User: How does a binder cover exposed nonpolar side chains when charged ones lie all around them? That is the problem on the helices of Tlp, a small, acid-soluble spore protein from Bacillota.

The target is: MSSQKYSQPKPDDRSDNVEKLQDMVQNTIENIEESHETLQFASAEEREQIQSKNRRREESIQSMRNEIRDEAAARENGYQ

The starting minibinder, with 89 residues and three helices, is: SPELEREIALIKKLISKAMQLLGQELEKEVYNAPKTGRTGKSIFEEFSRRIDEMHEFYANELMAIGVSEDDARQIAGETMLEAFEAWNQ

In silico complex, binder last:
Amino acid sequence: MSSQKYSQPKPDDRSDNVEKLQDMVQNTIENIEESHETLQFASAEEREQIQSKNRRREESIQSMRNEIRDEAAARENGYQ
Amino acid sequence: SPELEREIALIKKLISKAMQLLGQELEKEVYNAPKTGRTGKSIFEEFSRRIDEMHEFYANELMAIGVSEDDARQIAGETMLEAFEAWNQ
Repeated sequence: MSSQKYSQPKPDDRSDNVEKLQDMVQNTIENIEESHETLQFASAEEREQIQSKNRRREESIQSMRNEIRDEAAARENGYQ
Repeated sequence: SPELEREIALIKKLISKAMQLLGQELEKEVYNAPKTGRTGKSIFEEFSRRIDEMHEFYANELMAIGVSEDDARQIAGETMLEAFEAWNQ
């Protein structure tokens, strides 16, 4: 799909890459839904394991948000 | 210039971290959707909008350090796509 035979002005690069990324997000959602459908019927033990994973994921998300904030602030203040 | 290339690399590193975070957040939202009542369509619309906003934000960051608009938009979009592809592996 990246090669087009038509003689048209190329769309700007924002349109091409962003659209591809959004398509990938849609595919990722569908894949996750398929891989997690059986978890809706999970036992109490499986649900507990899933909740534990979710807590660790949330901690990782918060750590990454803090890191991004610190790097952005350092750039604004002239830090490396 | 070496100075500009170093600043571009720093922004690209930030983009890559932000996209990895986006992927983790996406996985979390889809996984929790049955409990929160969200649909896959609703999640897609949110993350699609955030991607548009992120692309504009990072292109502006690159322009602020002297990258042309065309190059800034291309660099931001390519880096975002590549980072999400890497996360999805």

Advisor: It has to balance the gain from burying hydrocarbon against the cost of taking water away from charges. Every structure and binding effect here is a computed guess, presumably reasonable, but not measured. Each design modifies the incumbent, the best so far, and is compared with it.

User: Binder Pro34 in helix 1 has no steady partner, while Asp52 in helix 2 hydrogen-bonds to target Gln22. Is the design with Pro34→Leu and Asp52→Thr tighter or looser?

Advisor: Looser, by prediction, so the start remains the incumbent. No reliable bound arrangement emerges, so contacts cannot show which change is responsible.

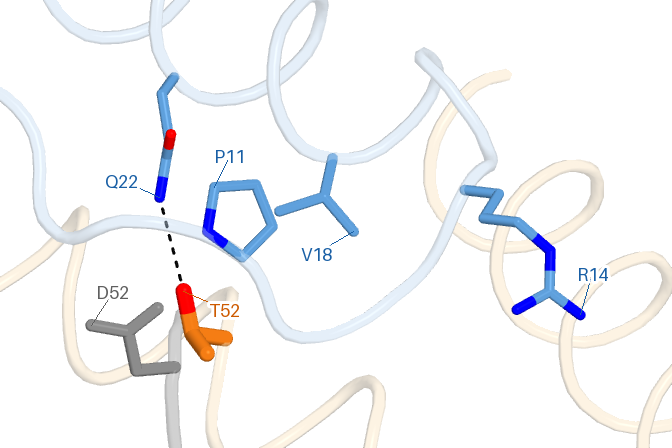
Asp52→Thr, with the old side chain gray, the new one orange, and target Pro11, Arg14, Val18 and Gln22 blue. The close-ups each come from a single predicted structure, whose polar contacts are dashed; a bond that most other predictions lack is treated as absent in the text.

User: Leu26 in helix 1 rests on target Val25, Thr28 and Ile29, and His55 in helix 2 on target Val18. Do Leu26→Met and His55→Phe weaken binding?

Advisor: Yes, predicted binding is weaker, and both are dropped. The binder's placement becomes uncertain. Both replacements are nonpolar, which suggests that greasiness alone is not enough.

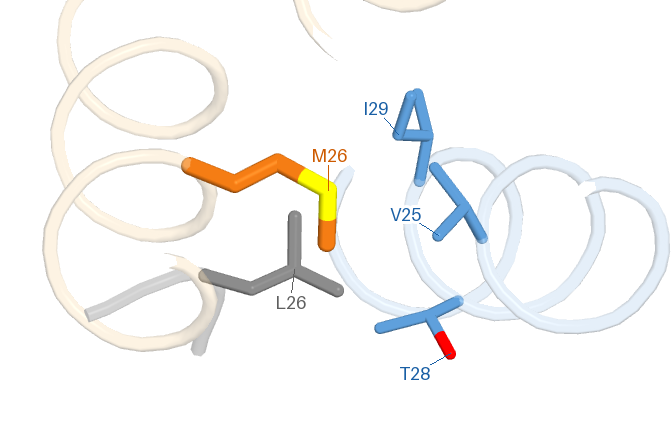
Leu26→Met beside target Val25, Thr28 and Ile29.

User: Ala18 in helix 1 grazes target Ile68, and Ile51 in helix 2 lies against target Leu21 and Gln22. Would Ala18→Phe and Ile51→Val, with Leu26→His at the target's Val25 patch, bind more strongly or weakly?

Advisor: Far more weakly in the prediction, with no dependable docking, so the incumbent stays. Polar histidine may suit that patch poorly, though crowding by phenylalanine or valine's shorter reach could also contribute.

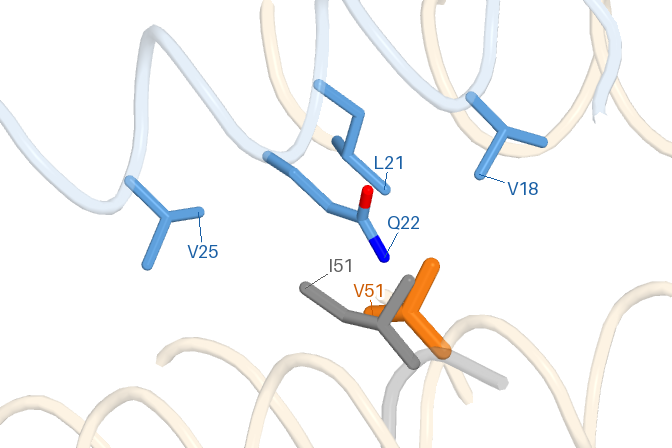
Ile51→Val near target Val18, Leu21, Gln22 and Val25.

User: Phe84 in helix 3 covers target Leu21, Met24 and Val25. Would you expect Phe84→Leu to help, along with Asp52→Leu, which gives up the hydrogen bond to target Gln22?

Advisor: No, modelled engagement is about the same, and neither is kept. Leu84 still covers target Leu21 and Met24, and Leu52 meets target Val18. Binder Ser48 also loses its hydrogen bonding to Gln22, but binder Ile43 and Phe47 reach target Ile29 and Val25. New nonpolar contact may offset the losses.

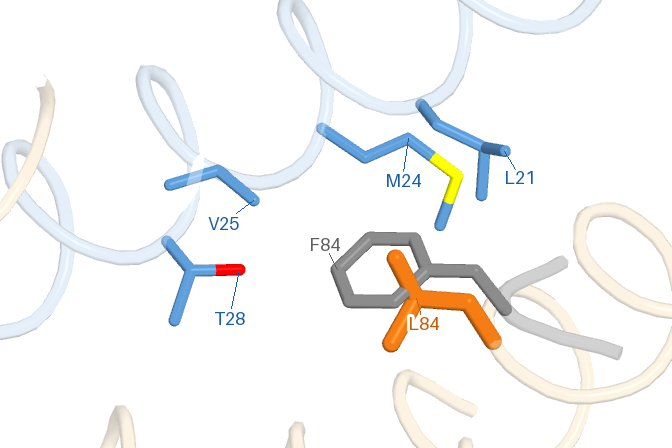
Phe84→Leu against target Leu21, Met24, Val25 and Thr28.

User: Gly40 in helix 2 skims target Ile29 and Glu33, and Glu78 in helix 3 skims target Asn17. Good or bad for binding: Gly40→His with Glu78→Leu?

Advisor: Bad, as computed, and both are discarded. The complex is too uncertain to read. There may be little room for a ring at the glycine's position, but that change is not isolated.

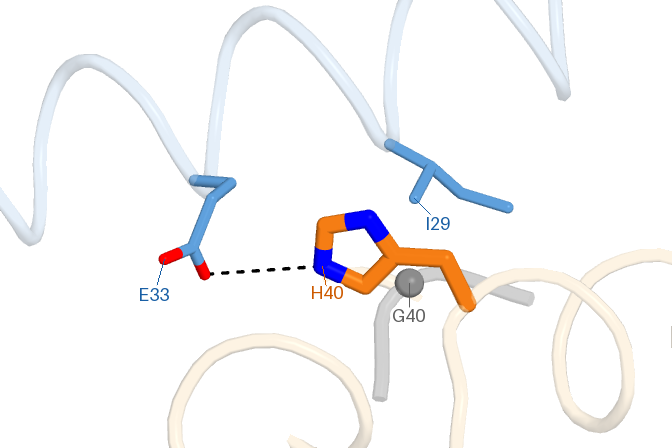
Gly40→His near target Ile29 and Glu33.

User: Glu61 in helix 2 forms a salt bridge with target Arg75, and Gln74 in helix 3 brushes target Asp13 and Asn17. Tighter or looser with Glu61→Trp and Gln74→Trp?

Advisor: Predicted looser, without a trustworthy placement, so the incumbent holds. Giving up a charge pair and putting bulky rings beside polar target residues plausibly costs more than it returns.

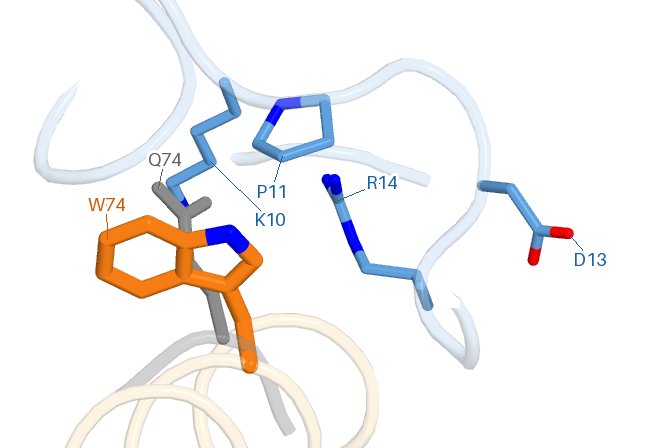
Gln74→Trp near target Lys10, Pro11, Asp13 and Arg14.

User: Glu27 in helix 1 lies against target Ile32 and pairs with target Arg57. Does Glu27→Gln, with Gly40→Tyr near target Ile29, make a weaker binder?

Advisor: Yes, a much weaker one is predicted, and neither survives. No clear binding mode appears. Glutamine lacks the charge for the salt bridge, and tyrosine may crowd the space around the glycine; either could matter.

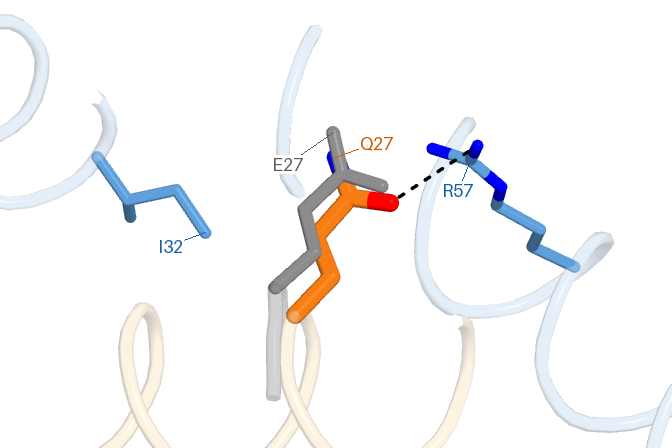
Glu27→Gln beside target Ile32 and Arg57.

User: In helix 1, Lys17 touches target Ile68 and bridges to Glu67 and Glu71, while binder Leu14 grazes Ile68 and Glu71. With Leu14→Glu, Lys17→Leu and, near target Asn17, Glu78→Gln, would you call the result stronger or weaker?

Advisor: Far stronger, by prediction, and this becomes the incumbent. Leu17 nestles among target Ile61, Met64, Arg65 and Ile68, while Glu14 and Gln78 make only slight contact. Binder Lys13 and Gln20 gain target Ile68 and Ile61, respectively, as binder Leu21 leaves Met64 and Arg65. Burying leucine in this largely nonpolar patch probably outweighs the lost salt bridges, although the gain belongs to the three changes together.

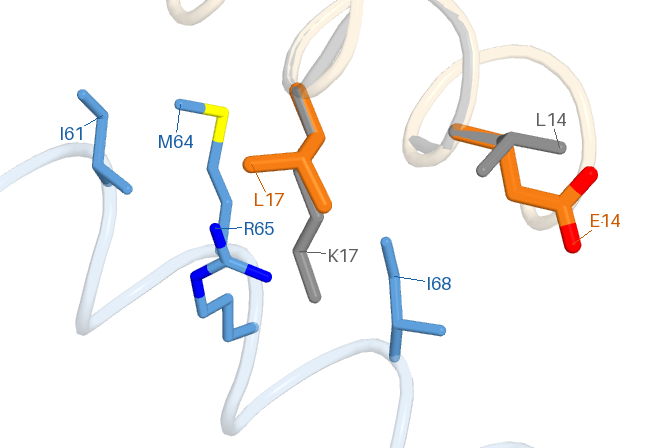
Lys17→Leu and Leu14→Glu, with the old binder laid onto the new pose, by target Ile61, Met64, Arg65 and Ile68.

User: Phe44 in helix 2 covers target Gln22, Gln26 and Ile29, and terminal Gln89 has a backbone hydrogen bond with target Arg56. Should Phe44→Asn and Gln89→Glu help, with Leu26→Lys at the target's Val25 patch?

Advisor: No, they are expected to hinder engagement severely and are dropped. The binder finds no convincing position. Burying lysine's charge against target Val25 and Ile29 is a plausible cause, though not a separable one.

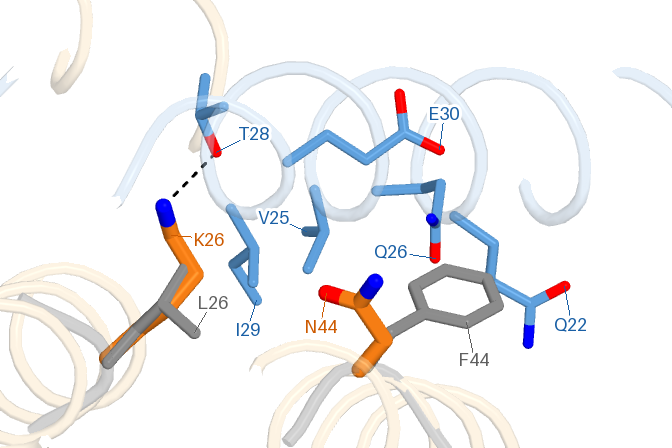
Phe44→Asn and Leu26→Lys near target Gln22, Val25, Gln26, Thr28 and Ile29.

User: Trp87 in helix 3 leans on target Thr28 and Arg57, with a backbone hydrogen bond to the latter, and Gln78 skims target Asn17. Good or bad: Gln78→Asn with Trp87→Tyr?

Advisor: Very bad for predicted binding, so the incumbent stands. Asn78 hydrogen-bonds to target Asn17, and Tyr87 adds a hydrogen bond to target Arg57 but leaves Thr28. Binder Asn88 and Ser48 lose hydrogen bonds to target Thr28 and Gln22. The new bonds, which compete with water, may not repay those losses and the smaller ring.

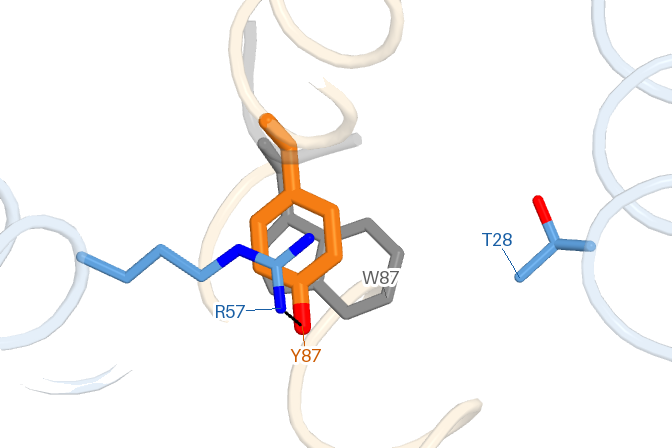
Trp87→Tyr beside target Thr28 and Arg57.

User: Arg6 in helix 1 just reaches target Arg75, Glu85 in helix 3 rests on target Met24, and Gln89 has its backbone bond with target Arg56. Tighter or looser with Arg6→Ser, Glu85→Arg and Gln89→Glu?

Advisor: Neither; computed affinity roughly matches the incumbent's, and none is adopted. Ser6 hydrogen-bonds to target Arg75, while the other contacts persist. Position 85 probably meets Met24 through its hydrocarbon stem, which either residue supplies.

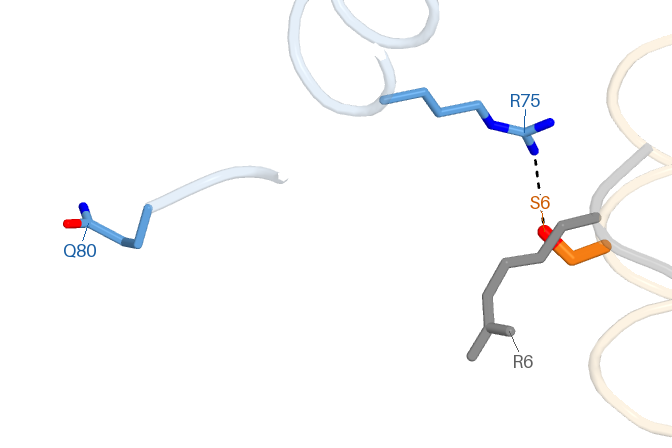
Arg6→Ser near target Arg75 and Gln80.

User: Lys13 in helix 1 touches target Ile68, and Phe44 still covers target Gln22, Gln26 and Ile29. Do Lys13→Leu and Phe44→Thr weaken binding?

Advisor: No, it is predicted to be stronger, making this the incumbent. Leu13 spreads over target Met64, Glu67 and Ile68, while Thr44 retains only target Gln26. Binder Leu81 gains target Met24, though binder Asp70 loses a salt bridge to target Arg14. Extending the nonpolar surface a helical turn from Leu17 is the likeliest benefit, but neither change appears alone.

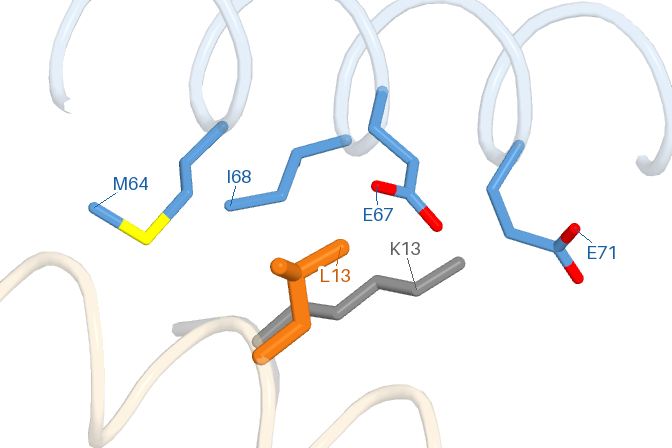
Lys13→Leu among target Met64, Glu67, Ile68 and Glu71.

User: Phe84 now spans target Leu21, Met24, Val25 and Thr28, and Gly40 still skims target Ile29 and Glu33. Stronger or weaker with Gly40→Ile and Phe84→Ser?

Advisor: Far weaker as modelled, with no credible docking, and both are rejected. Serine would uncover a patch that leucine could largely cover. Every replacement of Gly40 also accompanies a loss, so either change may contribute.

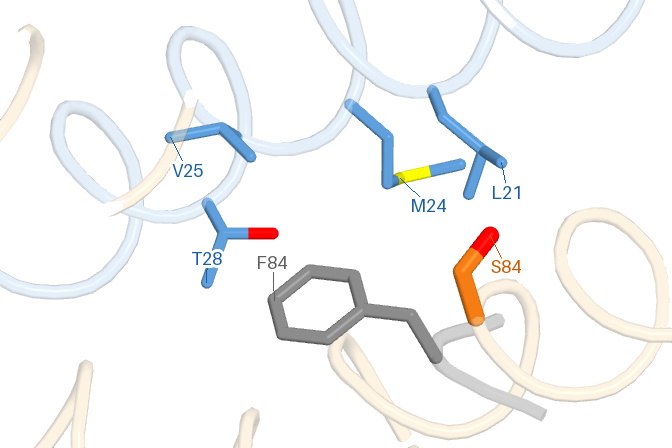
Phe84→Ser facing target Leu21, Met24, Val25 and Thr28.

User: Gln24 in helix 1 lies on target Ile61, and Glu85 on target Met24. Would you expect Gln24→Phe with Glu85→Arg to help?

Advisor: No, predicted engagement falls sharply, and the incumbent stays. Phe24 touches target Arg57, Glu58 and Ile61, and Arg85 keeps target Met24. Since Glu85→Arg also appears in a neutral design, suspicion falls on the ring, which may shield target charges from water without pairing with them.

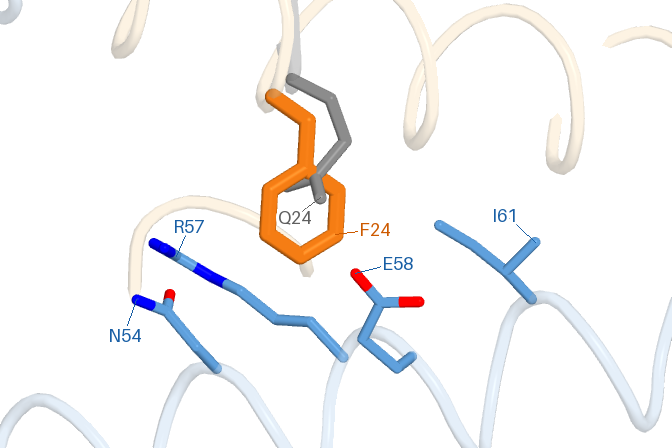
Gln24→Phe near target Asn54, Arg57, Glu58 and Ile61.

User: Glu53 in helix 2 has no lasting target contact. Good or bad: Glu53→Ala, with Gln24→Ser at target Ile61 and Gln78→Arg near target Asn17?

Advisor: Bad, by prediction, so none carries forward. Ser24 scarcely reaches target Ile61, Ala53 still lacks a partner, and Arg78 only grazes target Asn17. Reduced cover of Ile61 may explain it, despite binder Gln74 and Trp87 gaining target Arg14 and Thr28.

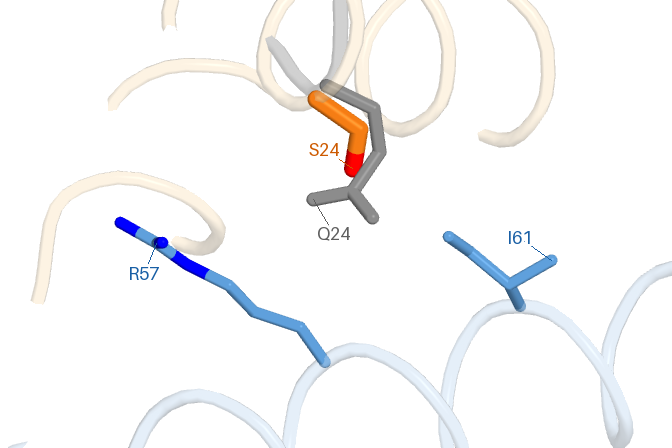
Gln24→Ser beside target Arg57 and Ile61.

User: Leu17 sits among target Ile61, Met64, Arg65 and Ile68, His55 rests on target Val18, and Gln89 now brushes target Lys53. Tighter or looser with Leu17→Val, His55→Phe and Gln89→Asp?

Advisor: Much looser, as computed, and all are dropped. Val17 retains only target Met64, which binder Ser16 also picks up, while Phe55 and Asp89 keep the old contacts. Valine is probably too short for this patch, and it favors helices less than leucine does. His55→Phe, present in another losing design, may share the blame.

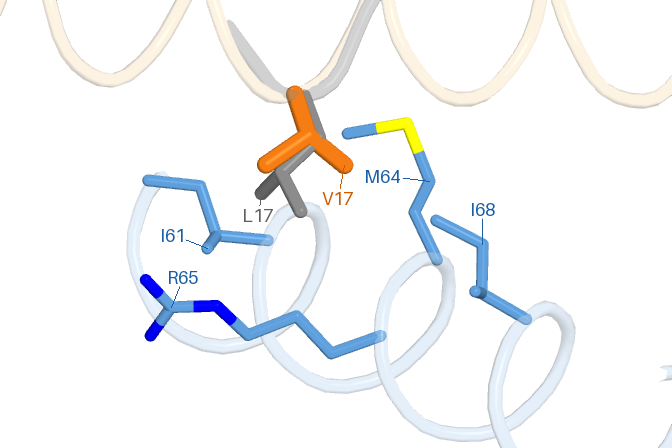
Leu17→Val facing target Ile61, Met64, Arg65 and Ile68.

User: Gly77 in helix 3 lightly touches target Asn17 and Val18, and Trp87 lies along target Arg57. Do Gly77→Ser and Trp87→Tyr make a weaker binder?

Advisor: Yes, far weaker in the prediction, leaving the incumbent in place. Ser77 adds no contact, Tyr87 again hydrogen-bonds to target Arg57, and binder Leu81 loses target Met24. A second large loss with tyrosine suggests that tryptophan's broader face suits this arginine, though both designs carry another change.

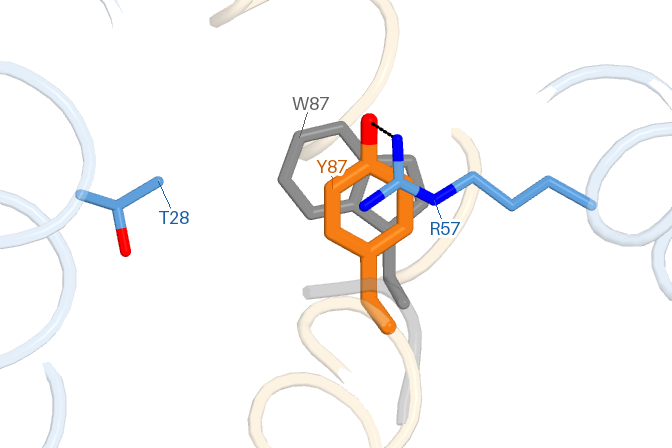
Trp87→Tyr with target Thr28 and Arg57.

User: Glu27 still meets target Ile32 and pairs with Arg57, while Ile51 covers target Leu21 and Gln22. Stronger or weaker with Glu27→Tyr and Ile51→Gln?

Advisor: Predicted far weaker, and neither is kept. Tyr27 holds target Ile32 without the salt bridge, and Gln51 holds only target Leu21. Despite new contacts elsewhere, binder Ile43, Thr44 and Ser48 lose interactions with target Ile29, Gln26 and Gln22. Both the missing charge pair and a loosened helix 2 could account for it.

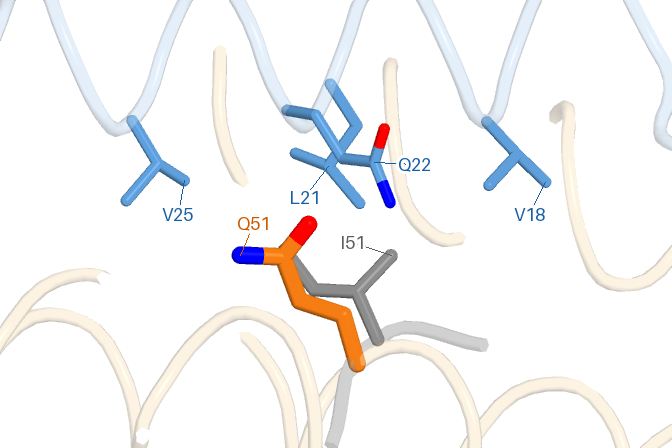
Ile51→Gln near target Val18, Leu21, Gln22 and Val25.

User: Which design comes out best, and what does this target want?

Advisor: The best carries Lys13→Leu, Leu14→Glu, Lys17→Leu, Phe44→Thr and Glu78→Gln. It is predicted to bind far better than the start, with a confidently modelled interface.

Its sequence is: SPELEREIALIKLEISLAMQLLGQELEKEVYNAPKTGRTGKSITEEFSRRIDEMHEFYANELMAIGVSEDDARQIAGQTMLEAFEAWNQ

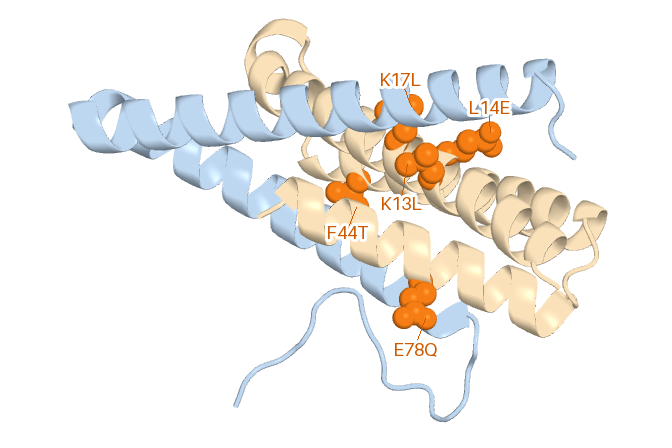
The final complex, with the target pale blue, the binder pale orange, and side chains that differ from the start as orange spheres.

The predictions favor leucines at binder positions 13 and 17, covering the target's Ile61, Met64 and Ile68 patch. They also favor nonpolar cover of target Leu21, Met24, Val25 and Ile29 by binder Leu26, Ile51 and Phe84, with leucine apparently tolerated at 84. Target Arg57 seems best served by the charge of binder Glu27 and the broad ring of Trp87, while binder Gln24 suits the polar rim beside target Ile61.

They disfavor polar or shortened side chains on the nonpolar patches, bulk at binder Gly40, tyrosine at 87, and loss of the acid at 27. Extra hydrogen bonds or contacts alone do not ensure better predicted binding. Because every design combines changes, each preference remains an inference.